# A helical minibinder against a DUF5615 domain

The surface that the binder covers on this target, a DUF5615 domain-containing protein from a Chloroflexota bacterium, is built from helices, short strands and loops. It mixes exposed nonpolar side chains with histidines, arginines and accessible backbone groups. The binder is a 63-residue miniprotein.

Target sequence: MRRRPGRDRARLPGSSACIGLGQVRFLVDFNVGRAVADYLRQAGHDTVFVGDADPCMSDVEILLWAVREHRIVVTMDTDFGELVYHSGYPHSRVLLLRMPGARREMKIHIVGWILEHHAGDLPGHFCVFDAGVLRIR

Starting binder sequence: SLQGAKETAFALITEIKKYTDDKELLSVLDAYHNFAKNSDDEEDVKSLIIQLIPTLERVIAEQ

Here is the predicted structure of the unmutated complex.
């Protein structure tokens, strides 16, 4: 029952070629939560979750990891956003969600909206979602 | 109640729409509306209400 010659799952010839176009890679900070990381992965984005590596990872370590691997940092930590903005490091690659009290489903819903409307705007930018507005810097 | 929370969220979304023609914000408000409409969890809708208040304050202040 092993082999079904007509059912090769890797048939889509463009799957490797399409990965490089418009594909955004993410690093999800611990305070955002695993559910957002899972959503991003299910949406087809290469995503790592800080909680799987080291939940105590410092903000500098997170930033260096994201730079090294060309990942967008998704965070809810305003202090992290200010660290990146004022550090003289490239502040590209950050999506700051200023959504105090938001539960996992709301975070997923807004991240989904951001991907639908602004995925191409996230690389190379410091983005802040606050009070219903996405600001791209 | 769940239905009461939904009605509050819808009323806030409607009120915010009176103060803005910003297509981006209108799109976010449609996403909020769909979230509330499809939710079966009162606490998720209450959390949305909390997110809507600063949005209303912002659009009023921008007048």
């Amino acid at each position: 029952m092993r082999r079904r010659p007509g059912r090769d799952r890797a048939r889509l010839p463009g799957s490797s070629a399409c990965i490089g176009l418009g594909q955004v890679r993410f690093l999800v900070d611990f305070n955002v939560g695993r559910a957002v990381a899972d959503y991003l992965r299910q949406a087809g984005h290469d995503t790592v979750f800080v909680g799987d590596a080291d939940p105590c990872m410092s903000d500098v370590e997170i930033l260096l990891w994201a730079v090294r691997e060309h990942r967008i940092v998704v965070t809810m930590d305003t202090d992290f956003g200010e660290l990146v903005y004022h550090s003289g490091y490239p502040h590209s690659r950050v999506l700051l969600l200023r959504m105090p009290g938001a539960r996992r489903e709301m975070k997923i819903h807004i991240v989904g909206w951001i991907l639908e409307h602004h995925a191409g705007d996230l690389p190379g930018h410091f983005c802040v979602f606050d009070a219903g507005v996405l600001r791209i810097r | 109640s769940l239905q009461g929370a939904k009605e509050t969220a819808f009323a806030l979304i409607t009120e915010i729409k009176k103060y803005t023609d910003d297509k981006e914000l209108l799109s976010v408000l449609d996403a909020y509306h769909n979230f509330a409409k499809n939710s079966d969890d009162e606490e998720d809708v209450k959390s949305l209400i909390i997110q809507l208040i600063p949005t209303l304050e912002r659009v009023i202040a921008e007048q």

In the starting model, binder helix 2 lies along the target's helical stretch from Glu105 to His118. Binder helix 3 meets the target's Met99–Arg103 loop and the region around Ala131 and Val133.

Every structure here is computed, and every verdict on binding comes from a prediction about the interface, with nothing measured. Each candidate is made from the best design so far, called the parent, and compared with it.

## The face of helix 2

The first candidate is Glu24His, and the predicted effect is negative. In the parent, binder Glu24 rests against target Trp113 and His118 and hydrogen-bonds to His118. With histidine, the model cannot place the binder reliably. A carboxylate is a good partner for a histidine ring, and a second imidazole may not reproduce that pairing.

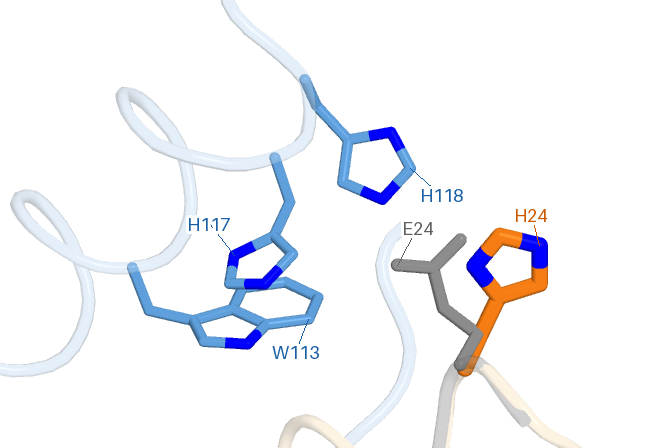
Glu24His near target Trp113, His117 and His118, with the old side chain gray, the new one orange and the target's residues blue. Throughout, dashed lines are the polar contacts of just the one model drawn; the text goes by what most predictions agree on, which may be fewer bonds.

His33Lys leaves the modelled interface essentially unchanged. Neither side chain at this helix 2 position keeps in contact with the target, which probably explains the indifference. The parent retains histidine.

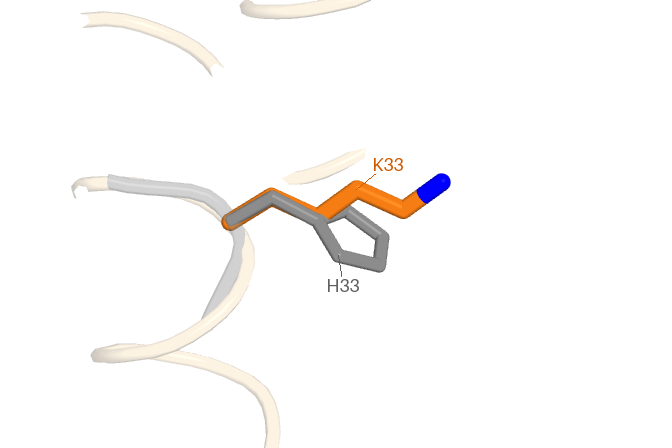
His33Lys, with no target residue close enough to be drawn.

With Glu24Arg, the binder is less likely to bind, by the model. The acid that paired with target His118 becomes a long cation, and no dependable complex emerges. Arginine donates hydrogen bonds where glutamate accepts them, so it plausibly suits this histidine-rich edge poorly.

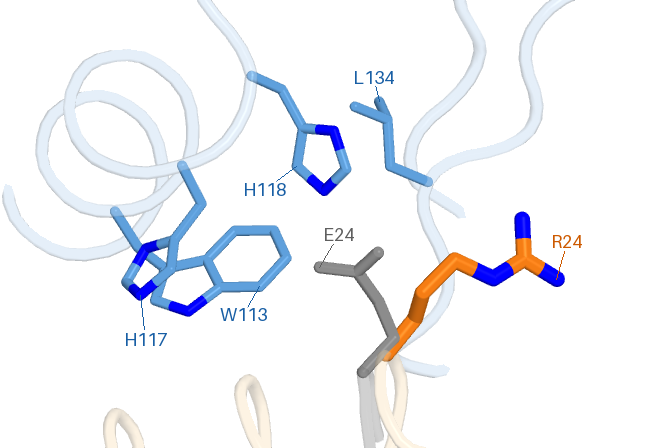
Glu24Arg beside target Trp113, His117, His118 and Leu134.

Glu24Tyr makes the modelled interface deteriorate sharply. An aromatic ring could in principle stack on target Trp113 or His118, but the binder finds no convincing position. Histidine, arginine and tyrosine all lack the carboxylate, which suggests that the acid matters here. Glu24 stays.

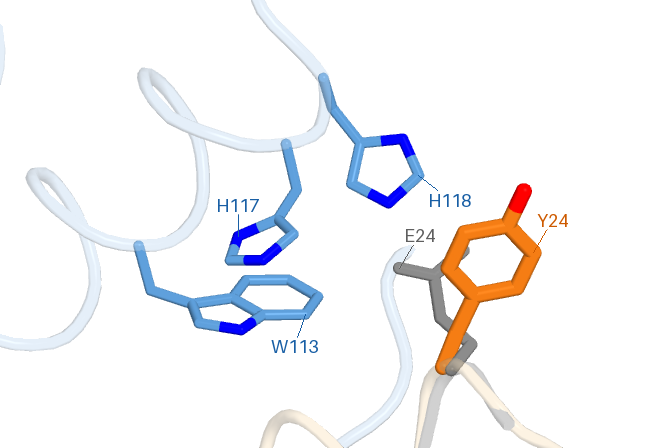
Tyrosine in place of Glu24, with target Trp113, His117 and His118.

For Phe35Trp, the predicted effect is strongly negative. Binder Phe35 lies against target Glu105, Met106 and His109, whereas the tryptophan candidate has no reliable placement. The larger indole may not fit a site that accommodates a phenyl ring.

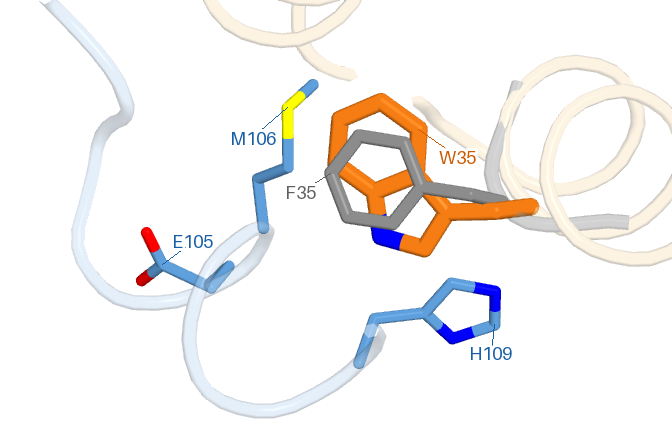
Phe35Trp against target Glu105, Met106 and His109.

Ala31Gly makes no appreciable difference to the prediction. Binder Ala31 touches target Trp113 and hydrogen-bonds through its backbone to His109. Glycine keeps that bond, which needs no side chain, and loses the Trp113 contact, while binder Tyr32 now reaches His109. The methyl group appears to contribute little, or its loss is compensated. Alanine remains in the parent.

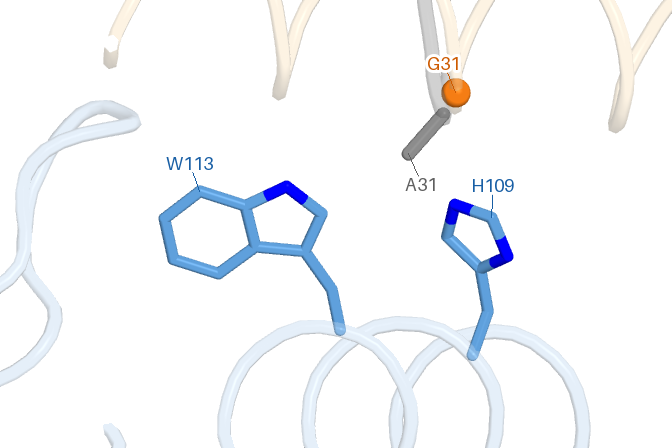
Ala31Gly with target His109 and Trp113.

The modelled interface deteriorates with Ala31Arg. The small residue beside target His109 and Trp113 becomes long and charged, and the binding geometry turns uncertain. A guanidinium group may be difficult to accommodate so close to these rings.

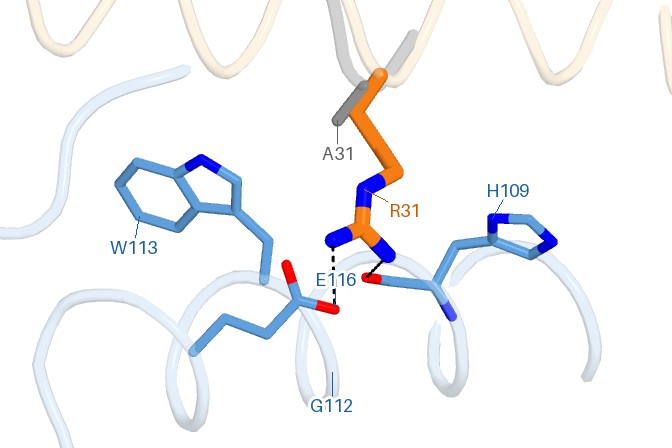
Ala31Arg among target His109, Gly112, Trp113 and Glu116.

## The Met99–Arg103 loop and the neighboring helices

Gln51Lys is much less likely to bind, by the model. On helix 3, binder Gln51 lies against target Met99 and hydrogen-bonds to the backbone of Pro100. Lysine yields no trustworthy complex. It probably cannot copy the geometry of the neutral amide, and it brings positive charge toward a loop that already carries Arg103.

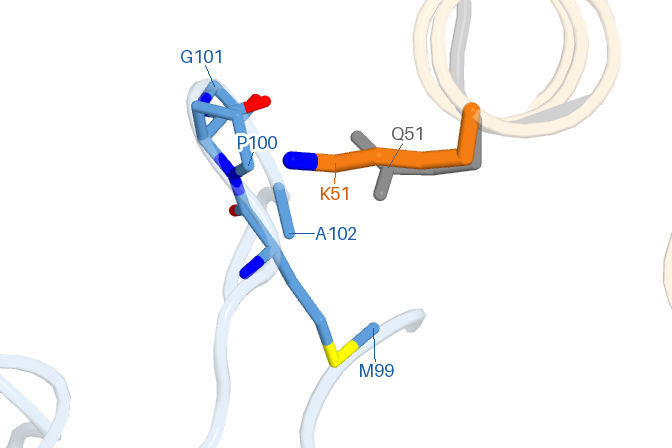
Gln51Lys, laid onto the parent's pose, with target Met99, Pro100, Gly101 and Ala102.

Ser27Lys, on helix 2, has a negative predicted effect. Binder Ser27 sits close against target Trp113 and hydrogen-bonds to both that residue and His117. With lysine, the binder's position is no longer well defined. A compact hydroxyl seems to fit here in a way that a long side chain does not.

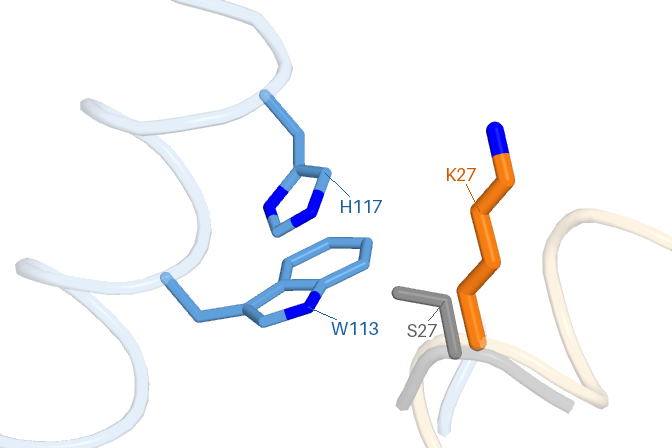
Ser27Lys next to target Trp113 and His117.

With Gln51Thr, the modelled interface deteriorates and no reliable arrangement is found. Threonine is polar and neutral, but probably too short to reach target Met99 and the Pro100 backbone as glutamine does. Together with the lysine result, this suggests that both reach and the amide group matter.

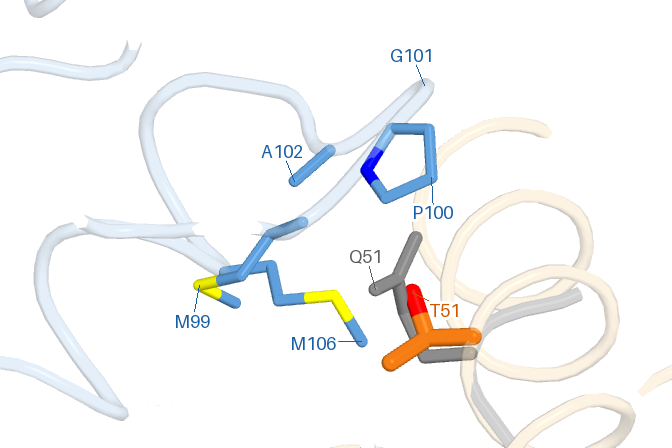
Gln51Thr beside target Met99, Pro100, Gly101, Ala102 and Met106.

The Phe35His candidate is less likely to bind, by the model. Histidine keeps a ring at the site formed by target Glu105, Met106 and His109, but a smaller and more polar one, and the complex is uncertain. Since tryptophan also fares worse, the site appears to prefer phenylalanine's particular size and nonpolar character.

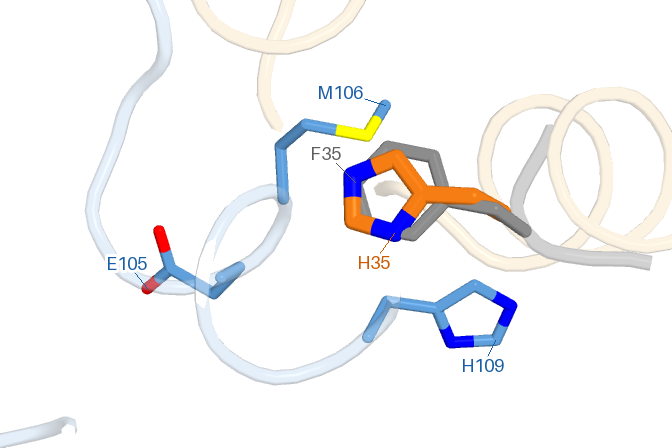
Histidine in place of Phe35, with target Glu105, Met106 and His109.

For Lys46Glu, the predicted effect is positive. Neither residue at this helix 3 position holds a steady contact with the target. However, nearby binder Glu43 gains a salt bridge to target Arg103, joining binder Asp41 and Asp44. The benefit is presumably indirect: removing lysine may free Glu43, or the more negative patch may attract the arginine better. This candidate becomes the parent.

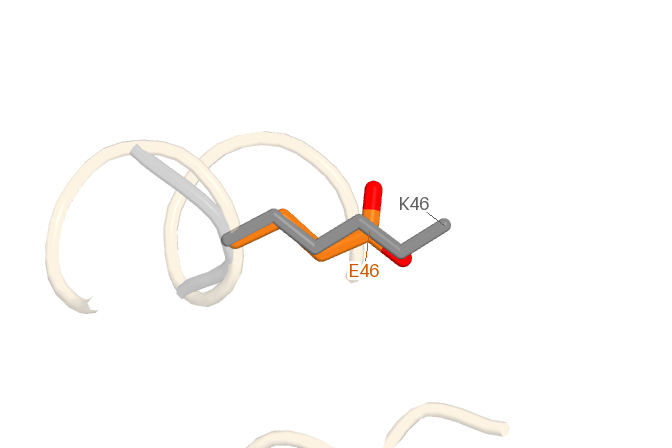
Lys46Glu, which has no target residue near enough to show.

Tyr32Gln causes a large deterioration in the modelled interface. The ring of binder Tyr32 covers target Met106 and Ile110, and with glutamine the model cannot settle on a placement. A flexible polar side chain is likely a poor cover for these hydrophobic residues, so tyrosine is kept.

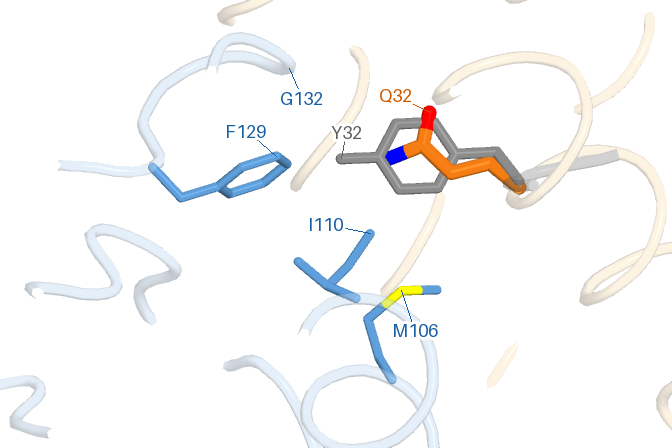
Tyr32Gln with target Met106, Ile110, Phe129 and Gly132.

## Trp113 and the region from Ala131 to Arg135

The candidate Ala31Leu + Thr55Val is much more likely to bind, by the model. Binder Leu31 no longer shows the backbone hydrogen bond to target His109, but it nestles against His109, Ile110 and Trp113. On helix 3, Val55 keeps threonine's packing on target Ala131 and gives up the hydrogen bond to its backbone. Binder Arg58 now bonds to that backbone instead, while Val28 loses contact with target Gly132.

Leucine plausibly fills nonpolar space that alanine and glycine leave open, without arginine's charge. Because the substitutions arrive together, neither can be credited alone. Both pass into the new parent.

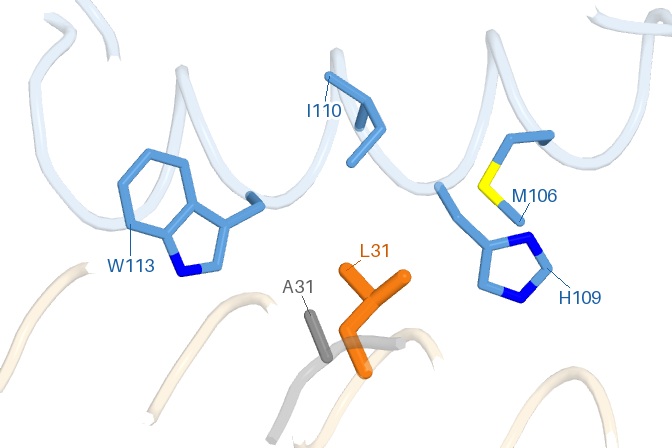
The Ala31Leu substitution amid target Met106, His109, Ile110 and Trp113.

Ser27Tyr has a strongly negative predicted effect. The serine's hydrogen bond to target Trp113 disappears, and tyrosine only grazes that residue. Binder Leu31 also loses its contact with Ile110, although Val28 gains one with Gly132 and Arg58 with Ala131. As with lysine, a large side chain seems to disturb the close approach to Trp113, and serine stays.

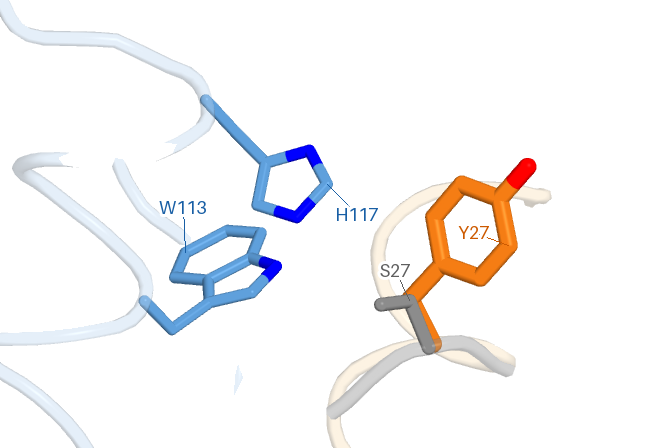
Ser27Tyr alongside target Trp113 and His117.

With Leu25Ala, the modelled interface improves greatly. Binder Leu25 rests on target Gly132, whereas alanine only brushes Gly132 and Val133. Binder Val28 regains contact with Gly132, and Arg58 settles against Ala131. Removing bulk may let the helices sit more comfortably, but the same gains accompany Ser27Tyr, so they do not fully explain the result. Ala25 is carried forward.

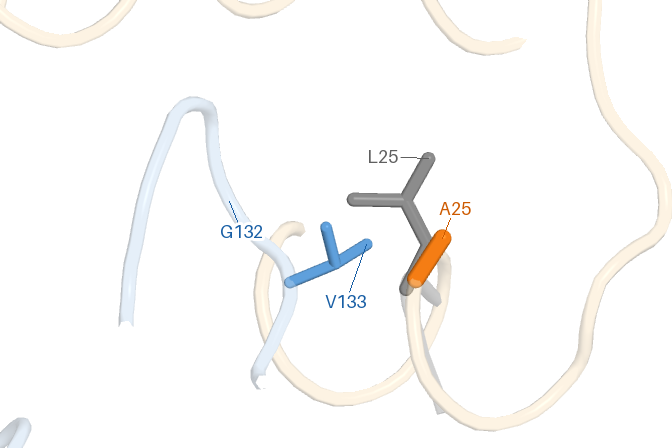
Leu25Ala facing target Gly132 and Val133.

The predicted effect of Arg58Lys is negative. Binder Arg58 hydrogen-bonds to the backbone of target Ala131 and lies against Ala131 and Val133, despite the nearby like charge of Arg135. Lysine is no longer close to Arg135, but retains only the packing on Ala131. The lost hydrogen bond and Val133 contact apparently outweigh any relief from repulsion, and the parent keeps arginine.

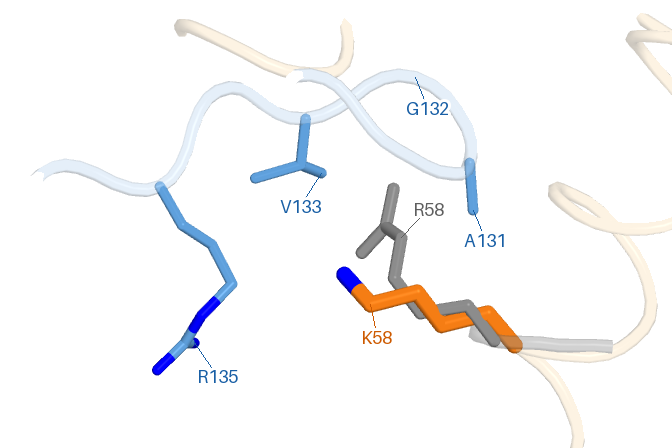
Arg58Lys with target Ala131, Gly132, Val133 and Arg135.

## The interface as a whole

The best design combines Leu25Ala + Ala31Leu + Lys46Glu + Thr55Val. Its interface is modelled with confidence, and it is predicted to be far more likely to bind than the starting design.

Final binder sequence: SLQGAKETAFALITEIKKYTDDKEALSVLDLYHNFAKNSDDEEDVESLIIQLIPVLERVIAEQ

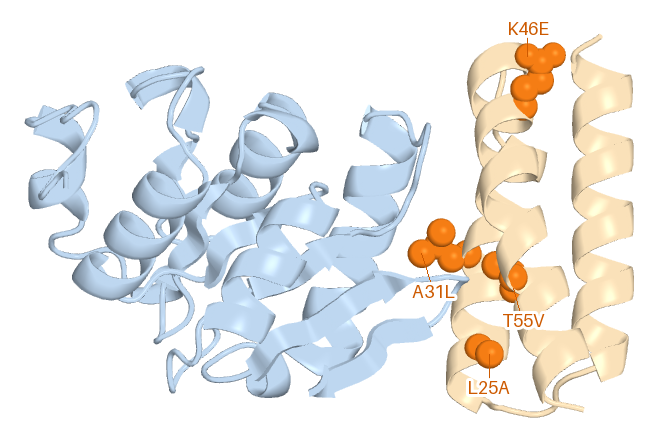
The whole final complex, with the target pale blue, the binder pale orange and the side chains that differ from the start as orange spheres.

The predictions favor a nonpolar core on binder helix 2, with Val28, Leu31, Tyr32 and Phe35 covering the target's Met106, His109, Ile110, Trp113 and Phe129. Position 32 prefers its ring to a polar amide, and position 35 prefers phenylalanine to a larger or more polar ring. Leucine at 31 is supported only together with valine at 55, and Val28 is untested.

Around this core, the model favors an acid at binder position 24 for target His118, a small hydroxyl at 27 for Trp113, and a small side chain at 25 opposite Gly132. On helix 3, it favors glutamine at 51 for the Pro100 backbone and arginine at 58 for the Ala131 backbone. Target Arg103 is met by binder Asp41, Glu43 and Asp44, with Glu46 apparently helping indirectly.

By these predictions, a binder should avoid positive charge at positions 24, 27, 31 and 51, bulk at 25 and 27, and the loss of the hydrogen-bonding groups at 24, 51 and 58.